# Designing a nanobody against the YobV WYL domain

Our target was the WYL domain of YobV, an uncharacterized HTH-type transcriptional regulator from Bacillus subtilis.

Target sequence: HTEDQKTLREKISAAIDRLLTISFTYTSASGETLLRETEPYTLVCKAGHWYLYAYCLVRNDFRFFKLNRMKDLAILHQTF

Starting nanobody, numbered sequentially along the chain: EVQLLESGGGLVQPGGSLRLSCAASGFTLSKYFMSWVRQAPGKGPEWVSGISRGGGRTYYADSVKGRFTISRDNSKNTLYLQMNSLRAEDTAVYYCARLLVSADLKVFHYRGQGTLVTVSS

Here is the predicted structure of the unmutated complex.
Amino acid sequence: HTEDQKTLREKISAAIDRLLTISFTYTSASGETLLRETEPYTLVCKAGHWYLYAYCLVRNDFRFFKLNRMKDLAILHQTF
Amino acid sequence: EVQLLESGGGLVQPGGSLRLSCAASGFTLSKYFMSWVRQAPGKGPEWVSGISRGGGRTYYADSVKGRFTISRDNSKNTLYLQMNSLRAEDTAVYYCARLLVSADLKVFHYRGQGTLVTVSS
């Protein structure tokens, strides 16, 4: 799924550059799966894993989201 | 070379107003969540206000809500803090701060040199 991860990073990078919110289905480390709407700020790579630092509109707090736990990414075209 | 330059501080009477400016250079302000942080004499830093990249969301510490307004003009690479109804406890050095995330997933703020606000009768 290397091409899928590259495409995901490119979409997120475009949303960051365009100041757009994004949504995705996210599975936490505990296994809970929820739809997240976020304001994305930066992509970070640590130990071969990609993370998004974003403001989570569901939790009203900043959070790291691991990219390999995201599904169904959509750019919402809402500026922040 | 990244720089943040705060200005607009000064001496003001209680109940007065000041507008602080923060001129950013060496980077694009619209890429970052920006904050104002203040440090009163002999105290640790206190987060005051924050603003999303485009300005669509603003955030305030309870101590300043209703009195301070954060704004940004990304076309001028400038951050602002409008301070109204100033009180003696608002006396501090005010810094604008850029939120940064390291490769170790640590979050920190890069801040400028600050501008002094003194509220005294």
């Amino acid at each position: 799924h290397t091409e899928d991860q590259k495409t995901l990073r490119e979409k997120i990078s475009a949303a960051i550059d365009r100041l757009l919110t994004i949504s995705f289905t996210y599975t936490s480390a505990s296994g809970e799966t929820l739809l997240r709407e976020t304001e994305p700020y930066t992509l970070v790579c640590k130990a071969g894993h990609w993370y998004l630092y974003a403001y989570c509109l569901v939790r009203n707090d900043f959070r790291f989201f691991k990219l390999n736990r995201m599904k169904d990414l959509a750019i919402l075209h809402q500026t922040f | 070379e990244v720089q943040l330059l705060e200005s607009g501080g000064g001496l003001v009477q209680p109940g007065g107003s000041l507008r602080l400016s923060c001129a950013a250079s060496g980077f694009t302000l619209s890429k970052y969540f920006m904050s104002w942080v203040r440090q009163a004499p002999g105290k640790g830093p206190e987060w005051v206000s924050g603003i999303s990249r485009g300005g669509g969301r603003t955030y305030y510490a309870d101590s300043v809500k209703g009195r301070f307004t954060i704004s940004r003009d990304n076309s001028k690479n400038t951050l602002y803090l409008q301070m109204n109804s100033l009180r003696a406890e608002d006396t501090a050095v005010y810094y604008c701060a850029r939120l940064l995330v390291s490769a170790d997933l640590k979050v920190f703020h890069y801040r400028g040199q600050g501008t002094l606000v003194t509220v005294s009768s």

Every structure and outcome here was predicted by a model, and none was measured in an experiment.

## 1. A103S/D104N

We began in the binder's CDR3 with A103S/D104N. A103 grazed the target's V44, C45 and K46, and D104 just reached that same lysine.

Against the target, this candidate was predicted to perform on par with the starting design, which remained the parent sequence, our best so far. Serine and asparagine made equally faint contacts, probably too faint to matter.

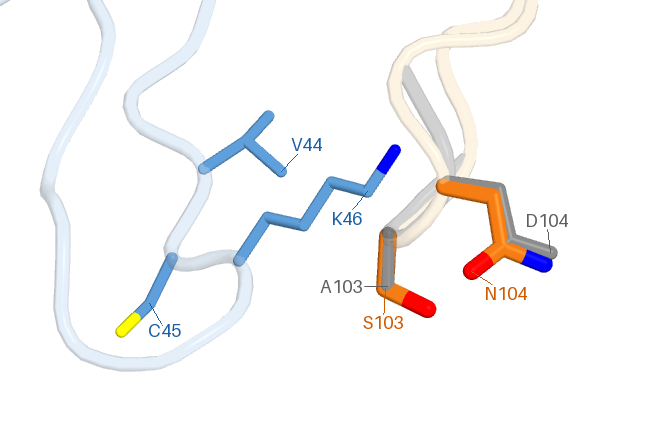
A103S/D104N beside target V44, C45 and K46, with old side chains gray, new ones orange and target residues blue. In every panel, a dashed line is a polar contact in that particular model; only those that persist from model to model count as bonds in the text.

## 2. K31R/V107P/F108Y

Next came K31R/V107P/F108Y. Of these binder residues, only V107 had steady partners, target Y53 and F64.

Predicted binding was stronger, and this became the parent sequence. In CDR1, R31 formed a salt bridge with target D17, while P107 kept the valine's partners and Y108 made no lasting contact. Binder S52 also gained a hydrogen bond to the backbone of target F80. The new charge pair plausibly helped, though no change was isolated.

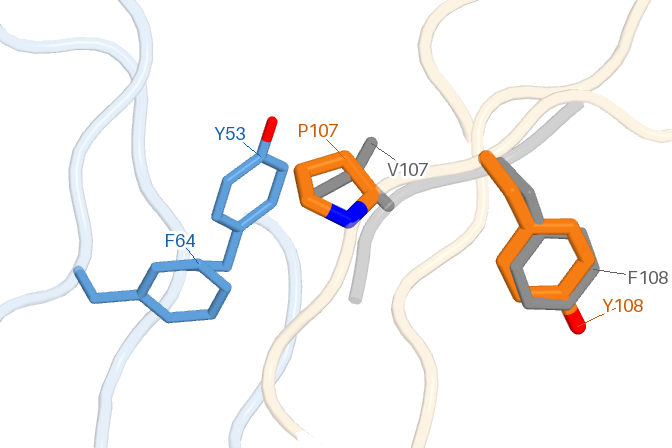
V107P/F108Y with target Y53 and F64.

## 3. T28I/L100V

T28I/L100V changed a residue in CDR1 and another in CDR3, neither in steady contact with the target.

Given these changes, the binder was expected to bind worse, so we kept the parent sequence. Neither new side chain engaged the target, and the contacts did not explain the loss.

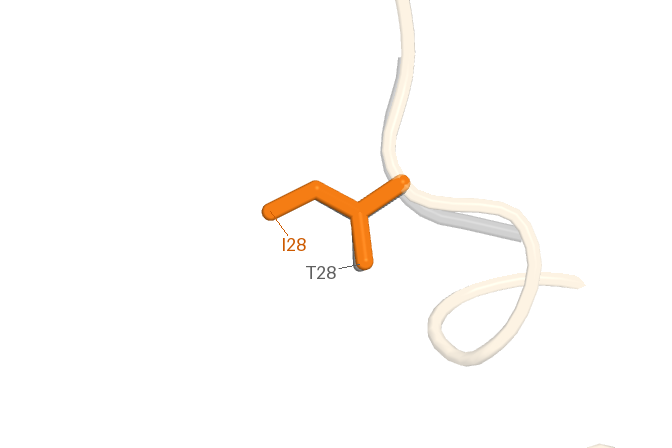
T28I, with no target residue near enough to draw.

## 4. S102W/L105W

S102W/L105W put tryptophans into CDR3. S102 had brushed target V44, and L105 had nestled among target V44, K46, Y51 and F64.

Carrying both, the binder formed a far weaker predicted interaction, and we dropped them. The model could not place it reliably. Perhaps the large rings crowded the target's strands.

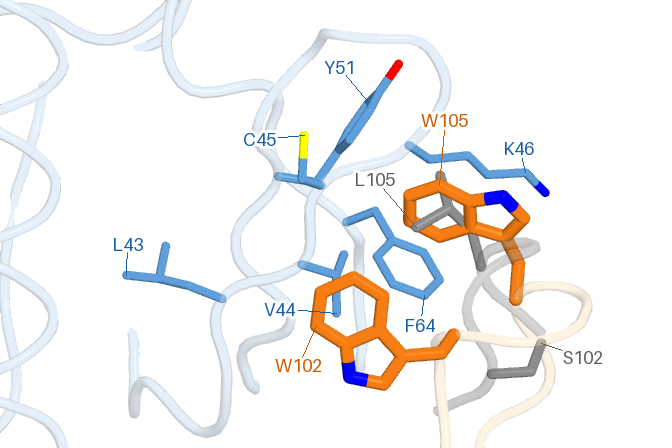
S102W/L105W with target L43, V44, C45, K46, Y51 and F64.

## 5. S52F/L105W

S52F/L105W paired that same leucine replacement with a change in CDR2, where S52 lay against target F80 and hydrogen-bonded to its backbone.

This candidate was predicted to perform far worse than the parent sequence and was set aside. Again no dependable pose emerged. The shared L105W was the natural suspect, although it never appeared alone.

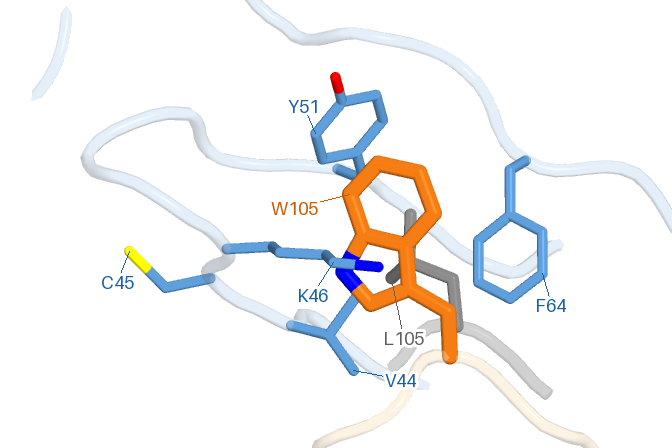
L105W with target V44, C45, K46, Y51 and F64.

## 6. R31K/P107V

R31K/P107V restored two starting residues. R31 had paired with target D17, and P107 had rested on target Y53 and F64.

Modelled binding was weaker, so arginine and proline stayed. Valine kept the aromatic partners, but lysine lost the salt bridge, perhaps because it lacks arginine's reach and broad charged group. Since binder Y108 was still present, the earlier gain apparently needed R31, P107 or both.

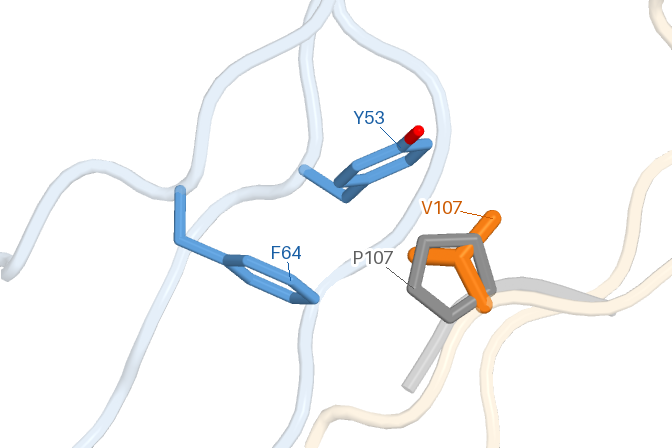
P107V with target Y53 and F64.

## 7. F33W/L99W/L105Y

F33W/L99W/L105Y enlarged three binder side chains. F33 sat on target Y41 and F62, L99 on F62, and L105 among V44, K46, Y51 and F64.

With these changes, the binder was expected to bind far worse, and the parent sequence stood. Its placement became uncertain, possibly because the larger rings did not all fit.

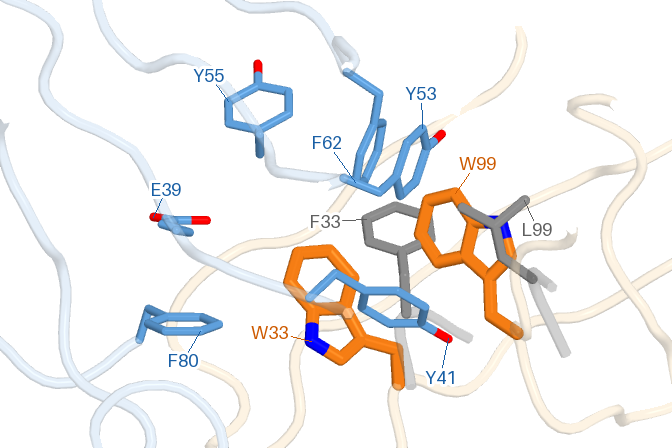
F33W/L99W with target E39, Y41, Y53, Y55, F62 and F80.

## 8. Y59L/A103Y

Y59L/A103Y removed a CDR2 ring that leaned on target Y55, and added one where A103 skimmed target V44, C45 and K46.

Carrying this pair, the binder formed a stronger computed interaction and became the parent sequence. L59 kept the contact with Y55, while Y103 stayed peripheral. Binder R57 shifted from target L57 to Y55, binder L99 reached target Y53, and binder R53 gained a backbone hydrogen bond with target F80. The benefit may have come from these neighbours settling differently.

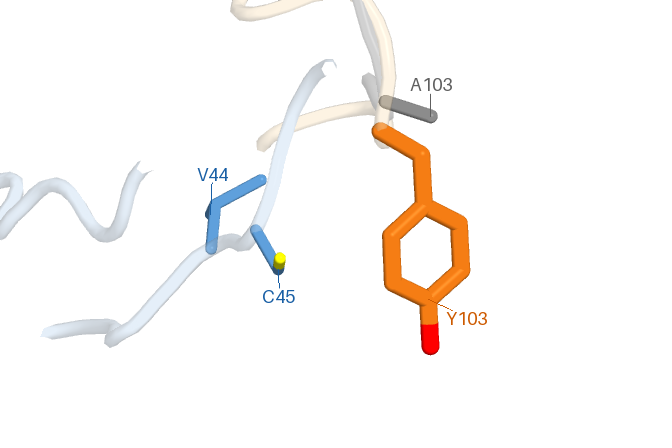
A103Y with target V44 and C45.

## 9. F33R/L99Y

F33R/L99Y changed residues facing the target's aromatic rings: F33 met Y41 and F62, and L99 met Y53 and F62.

Against the target, this candidate was predicted to perform far worse, and we discarded it. The model found no convincing pose. Burying a charge and a hydroxyl against those rings may have been costly.

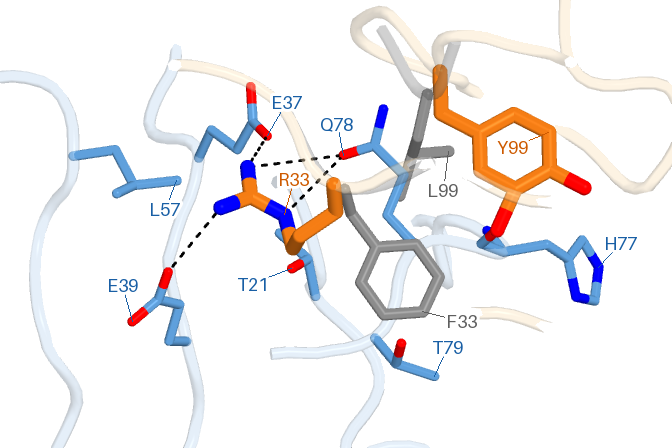
F33R/L99Y, with the old binder laid onto the new pose, near target T21, E37, E39, L57, H77, Q78 and T79.

## 10. L59Y/S102D/K106N

Then came L59Y/S102D/K106N. L59 lay against target Y55, while S102 and K106 only brushed target V44 and F64, respectively.

Computed binding was far weaker than that of the parent sequence, which we retained. Y59 and D102 kept those partners, but N106 lost contact, and binder S52 and R53 lost their hydrogen bonds to target F80. A displaced CDR2, or the added negative charge in CDR3, could have been responsible.

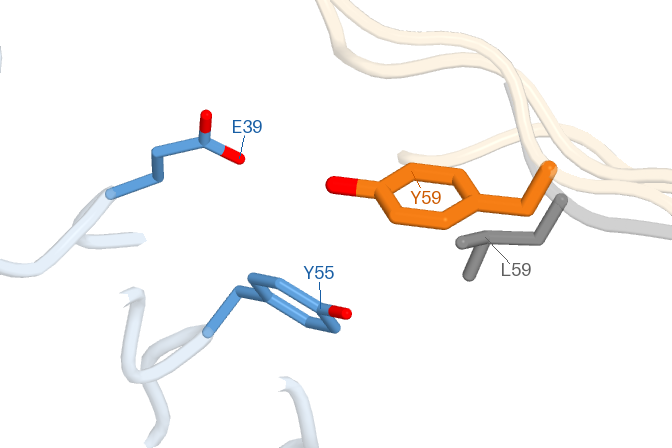
L59Y with target E39 and Y55.

## 11. F33Y/L105M/P107I

In F33Y/L105M/P107I, the outgoing F33 touched target Y41 and F62, L105 touched V44, K46, Y51 and F64, and P107 touched Y53 and F64.

So changed, the binder was expected to bind worse, and we did not keep it. Each replacement held the same partners, but binder D104 lost a salt bridge with target K46, and binder L99 left target Y53. The new shapes may have nudged CDR3 out of position.

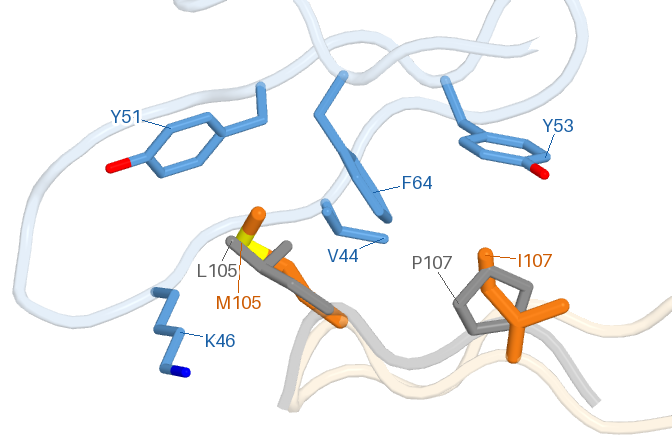
L105M/P107I with target V44, K46, Y51, Y53 and F64.

## 12. S52K/S102V

S52K/S102V replaced the serine that hydrogen-bonded to target F80 and the one that grazed target V44.

With both changes, the binder formed a far weaker modelled interaction, leaving the parent sequence in place. There was no trustworthy pose to inspect. Lysine's charge may have been poorly accommodated, but we could not rule out the valine.

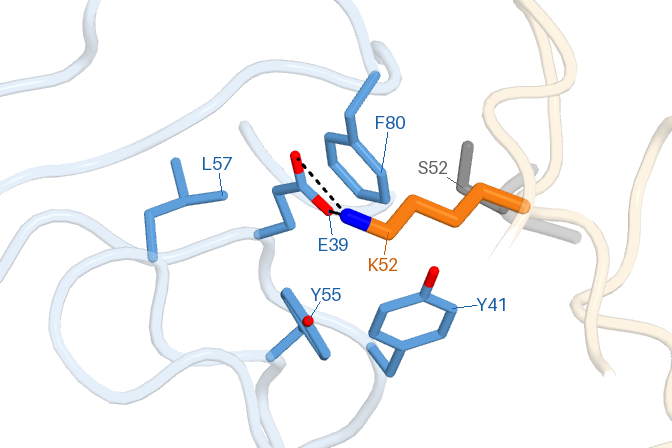
S52K with target E39, Y41, Y55, L57 and F80.

## 13. L59Y/K106R/P107V

The next candidate was L59Y/K106R/P107V. Beforehand, L59 met target Y55, K106 just reached target F64, and P107 sat on target Y53 and F64.

It was predicted to perform far worse and was dropped. Y59 and V107 kept those contacts, while R106 had no steady partner. As in candidate 10, binder S52 and R53 lost their hydrogen bonds to target F80, suggesting that the shared L59Y unsettled CDR2.

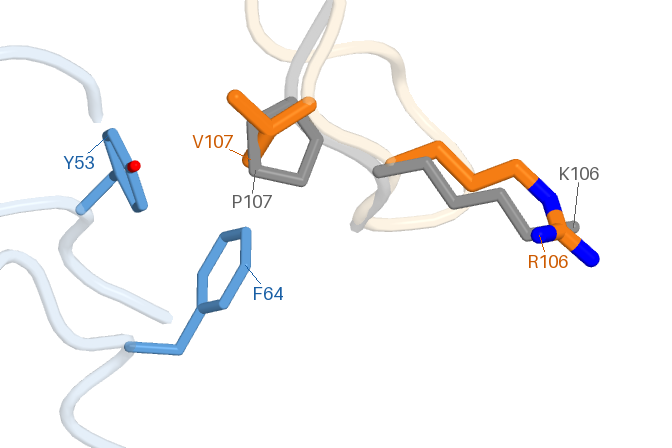
K106R/P107V with target Y53 and F64.

## 14. S30E/R53I/L59W

S30E/R53I/L59W included binder R53, which hydrogen-bonded to the target backbone at I16, P40 and F80 and lay against I16, L19, Y41 and F80. S30 skimmed target L19, and L59 met target Y55.

Predicted binding was far weaker, so the parent sequence stayed. No reliable pose remained. Isoleucine cannot donate arginine's side-chain hydrogen bonds, which offered one likely explanation.

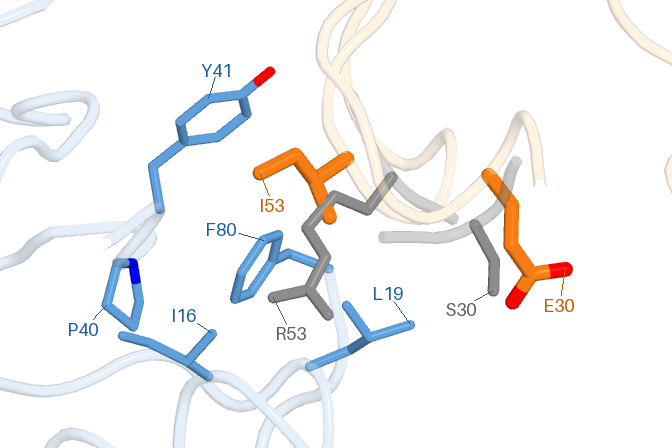
S30E/R53I with target I16, L19, P40, Y41 and F80.

## 15. F33V/L59W

F33V/L59W shrank the side chain on target Y41 and F62 and enlarged the one on target Y55.

Given this pair, the binder was expected to bind about as well as before, and we kept the parent sequence. V33 retained its partners and added a backbone hydrogen bond to target Y41. W59 hydrogen-bonded to target Y55 and reached F62. Binder S52 and R53, however, lost their packing against target F80, so gains and losses may have cancelled.

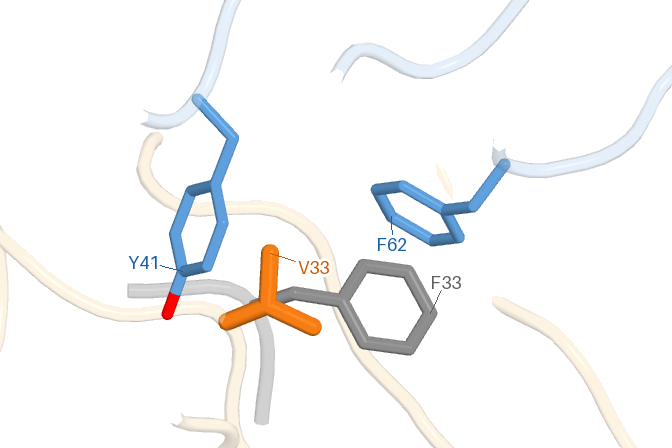
F33V with target Y41 and F62.

## 16. S52Y/Y103K

S52Y/Y103K replaced the serine at target F80 and the tyrosine lightly touching target V44, C45 and K46.

Carrying these changes, the binder roughly matched the predicted interaction of the parent sequence, which stayed. Y52 traded F80 for target Y55 and F62, K103 remained peripheral, and binder R31 gained hydrogen bonds to the target backbone at I16 and D17. Position 52 could apparently take a ring when new contacts compensated.

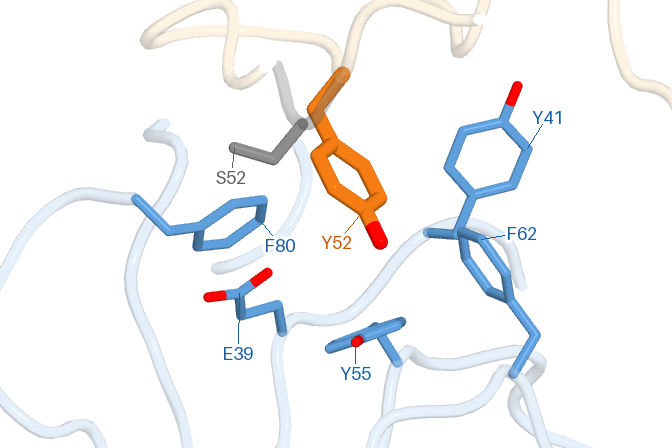
S52Y with target E39, Y41, Y55, F62 and F80.

## 17. S102T/Y103P

S102T/Y103P changed neighbours in CDR3. Both grazed target V44, and Y103 also brushed C45 and K46.

This candidate was predicted to perform slightly better and became the parent sequence. The faint contacts persisted, while binder D104 lost its salt bridge with target K46 and binder R53 its backbone hydrogen bond with target F80. The contacts did not explain the gain, though proline may have stiffened the loop usefully.

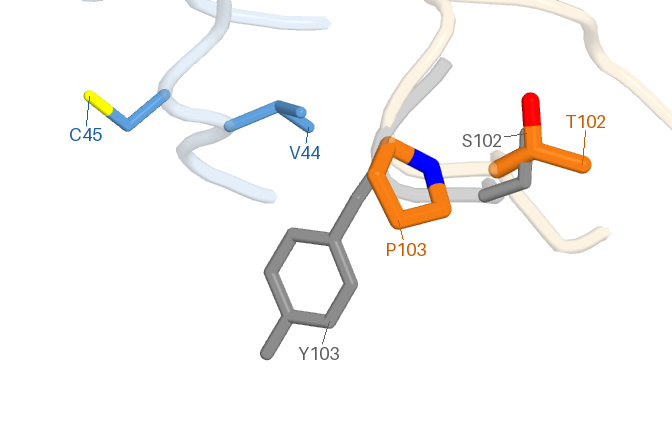
S102T/Y103P with target V44 and C45.

## 18. R53L/V101M

R53L/V101M replaced the arginine bonded to the target backbone at I16 and P40, along with a valine resting on target T42, Y53 and F64.

Modelled binding was far weaker, and we rejected both changes. The binder could not be positioned with confidence. As in candidate 14, losing arginine's hydrogen bonds was a plausible cause, although methionine might also have crowded its site.

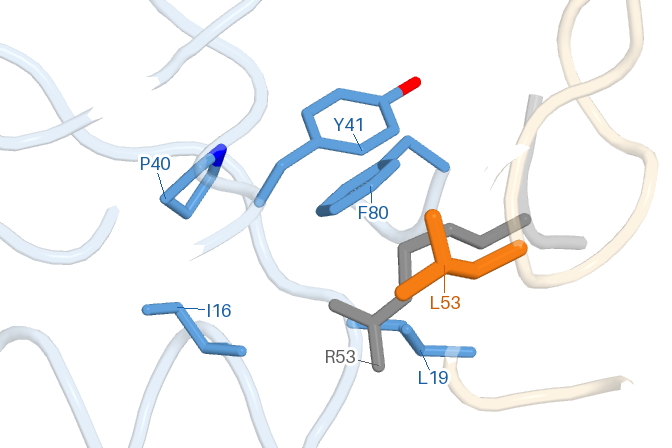
R53L with target I16, L19, P40, Y41 and F80.

## What the predictions favored

The best design overall was candidate 17, carrying K31R/Y59L/S102T/A103P/V107P/F108Y relative to the start. Its predicted binding was far better than the starting nanobody's, with moderate confidence in the interface.

Final sequence: EVQLLESGGGLVQPGGSLRLSCAASGFTLSRYFMSWVRQAPGKGPEWVSGISRGGGRTLYADSVKGRFTISRDNSKNTLYLQMNSLRAEDTAVYYCARLLVTPDLKPYHYRGQGTLVTVSS

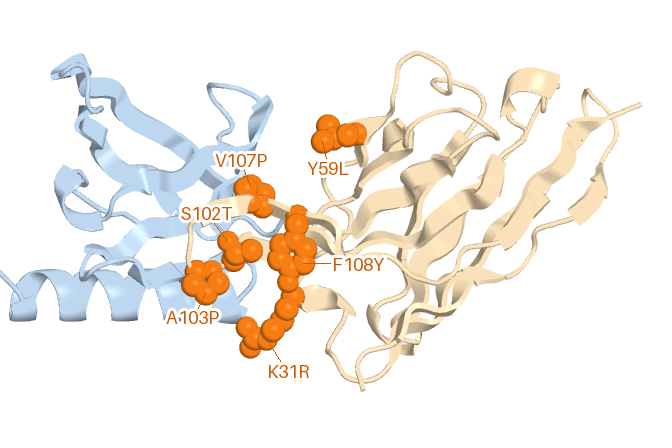
The final complex, with the target pale blue, the binder pale orange and side chains that differ from the start as orange spheres.

So what did this target want? The predictions favored hydrophobic side chains over its aromatic strands: binder F33 on Y41 and F62, L59 on Y55, L99 on Y53 and F62, and the compact V101, L105 and P107 around F64. Alongside these, they favored binder arginines, with R31 and R57 pairing with target D17 and E39, and R53 bonding to the target backbone. The binder's small S52 and G54 held the backbone of target F80, while its position 103 tolerated varied side chains.

The warnings all came from combined changes, so blame remained uncertain. Still, the predictions favored avoiding aromatic rings at binder positions 99 and 105, aliphatic replacements for R53, positive charges at 33 or 52, and a return to tyrosine at 59.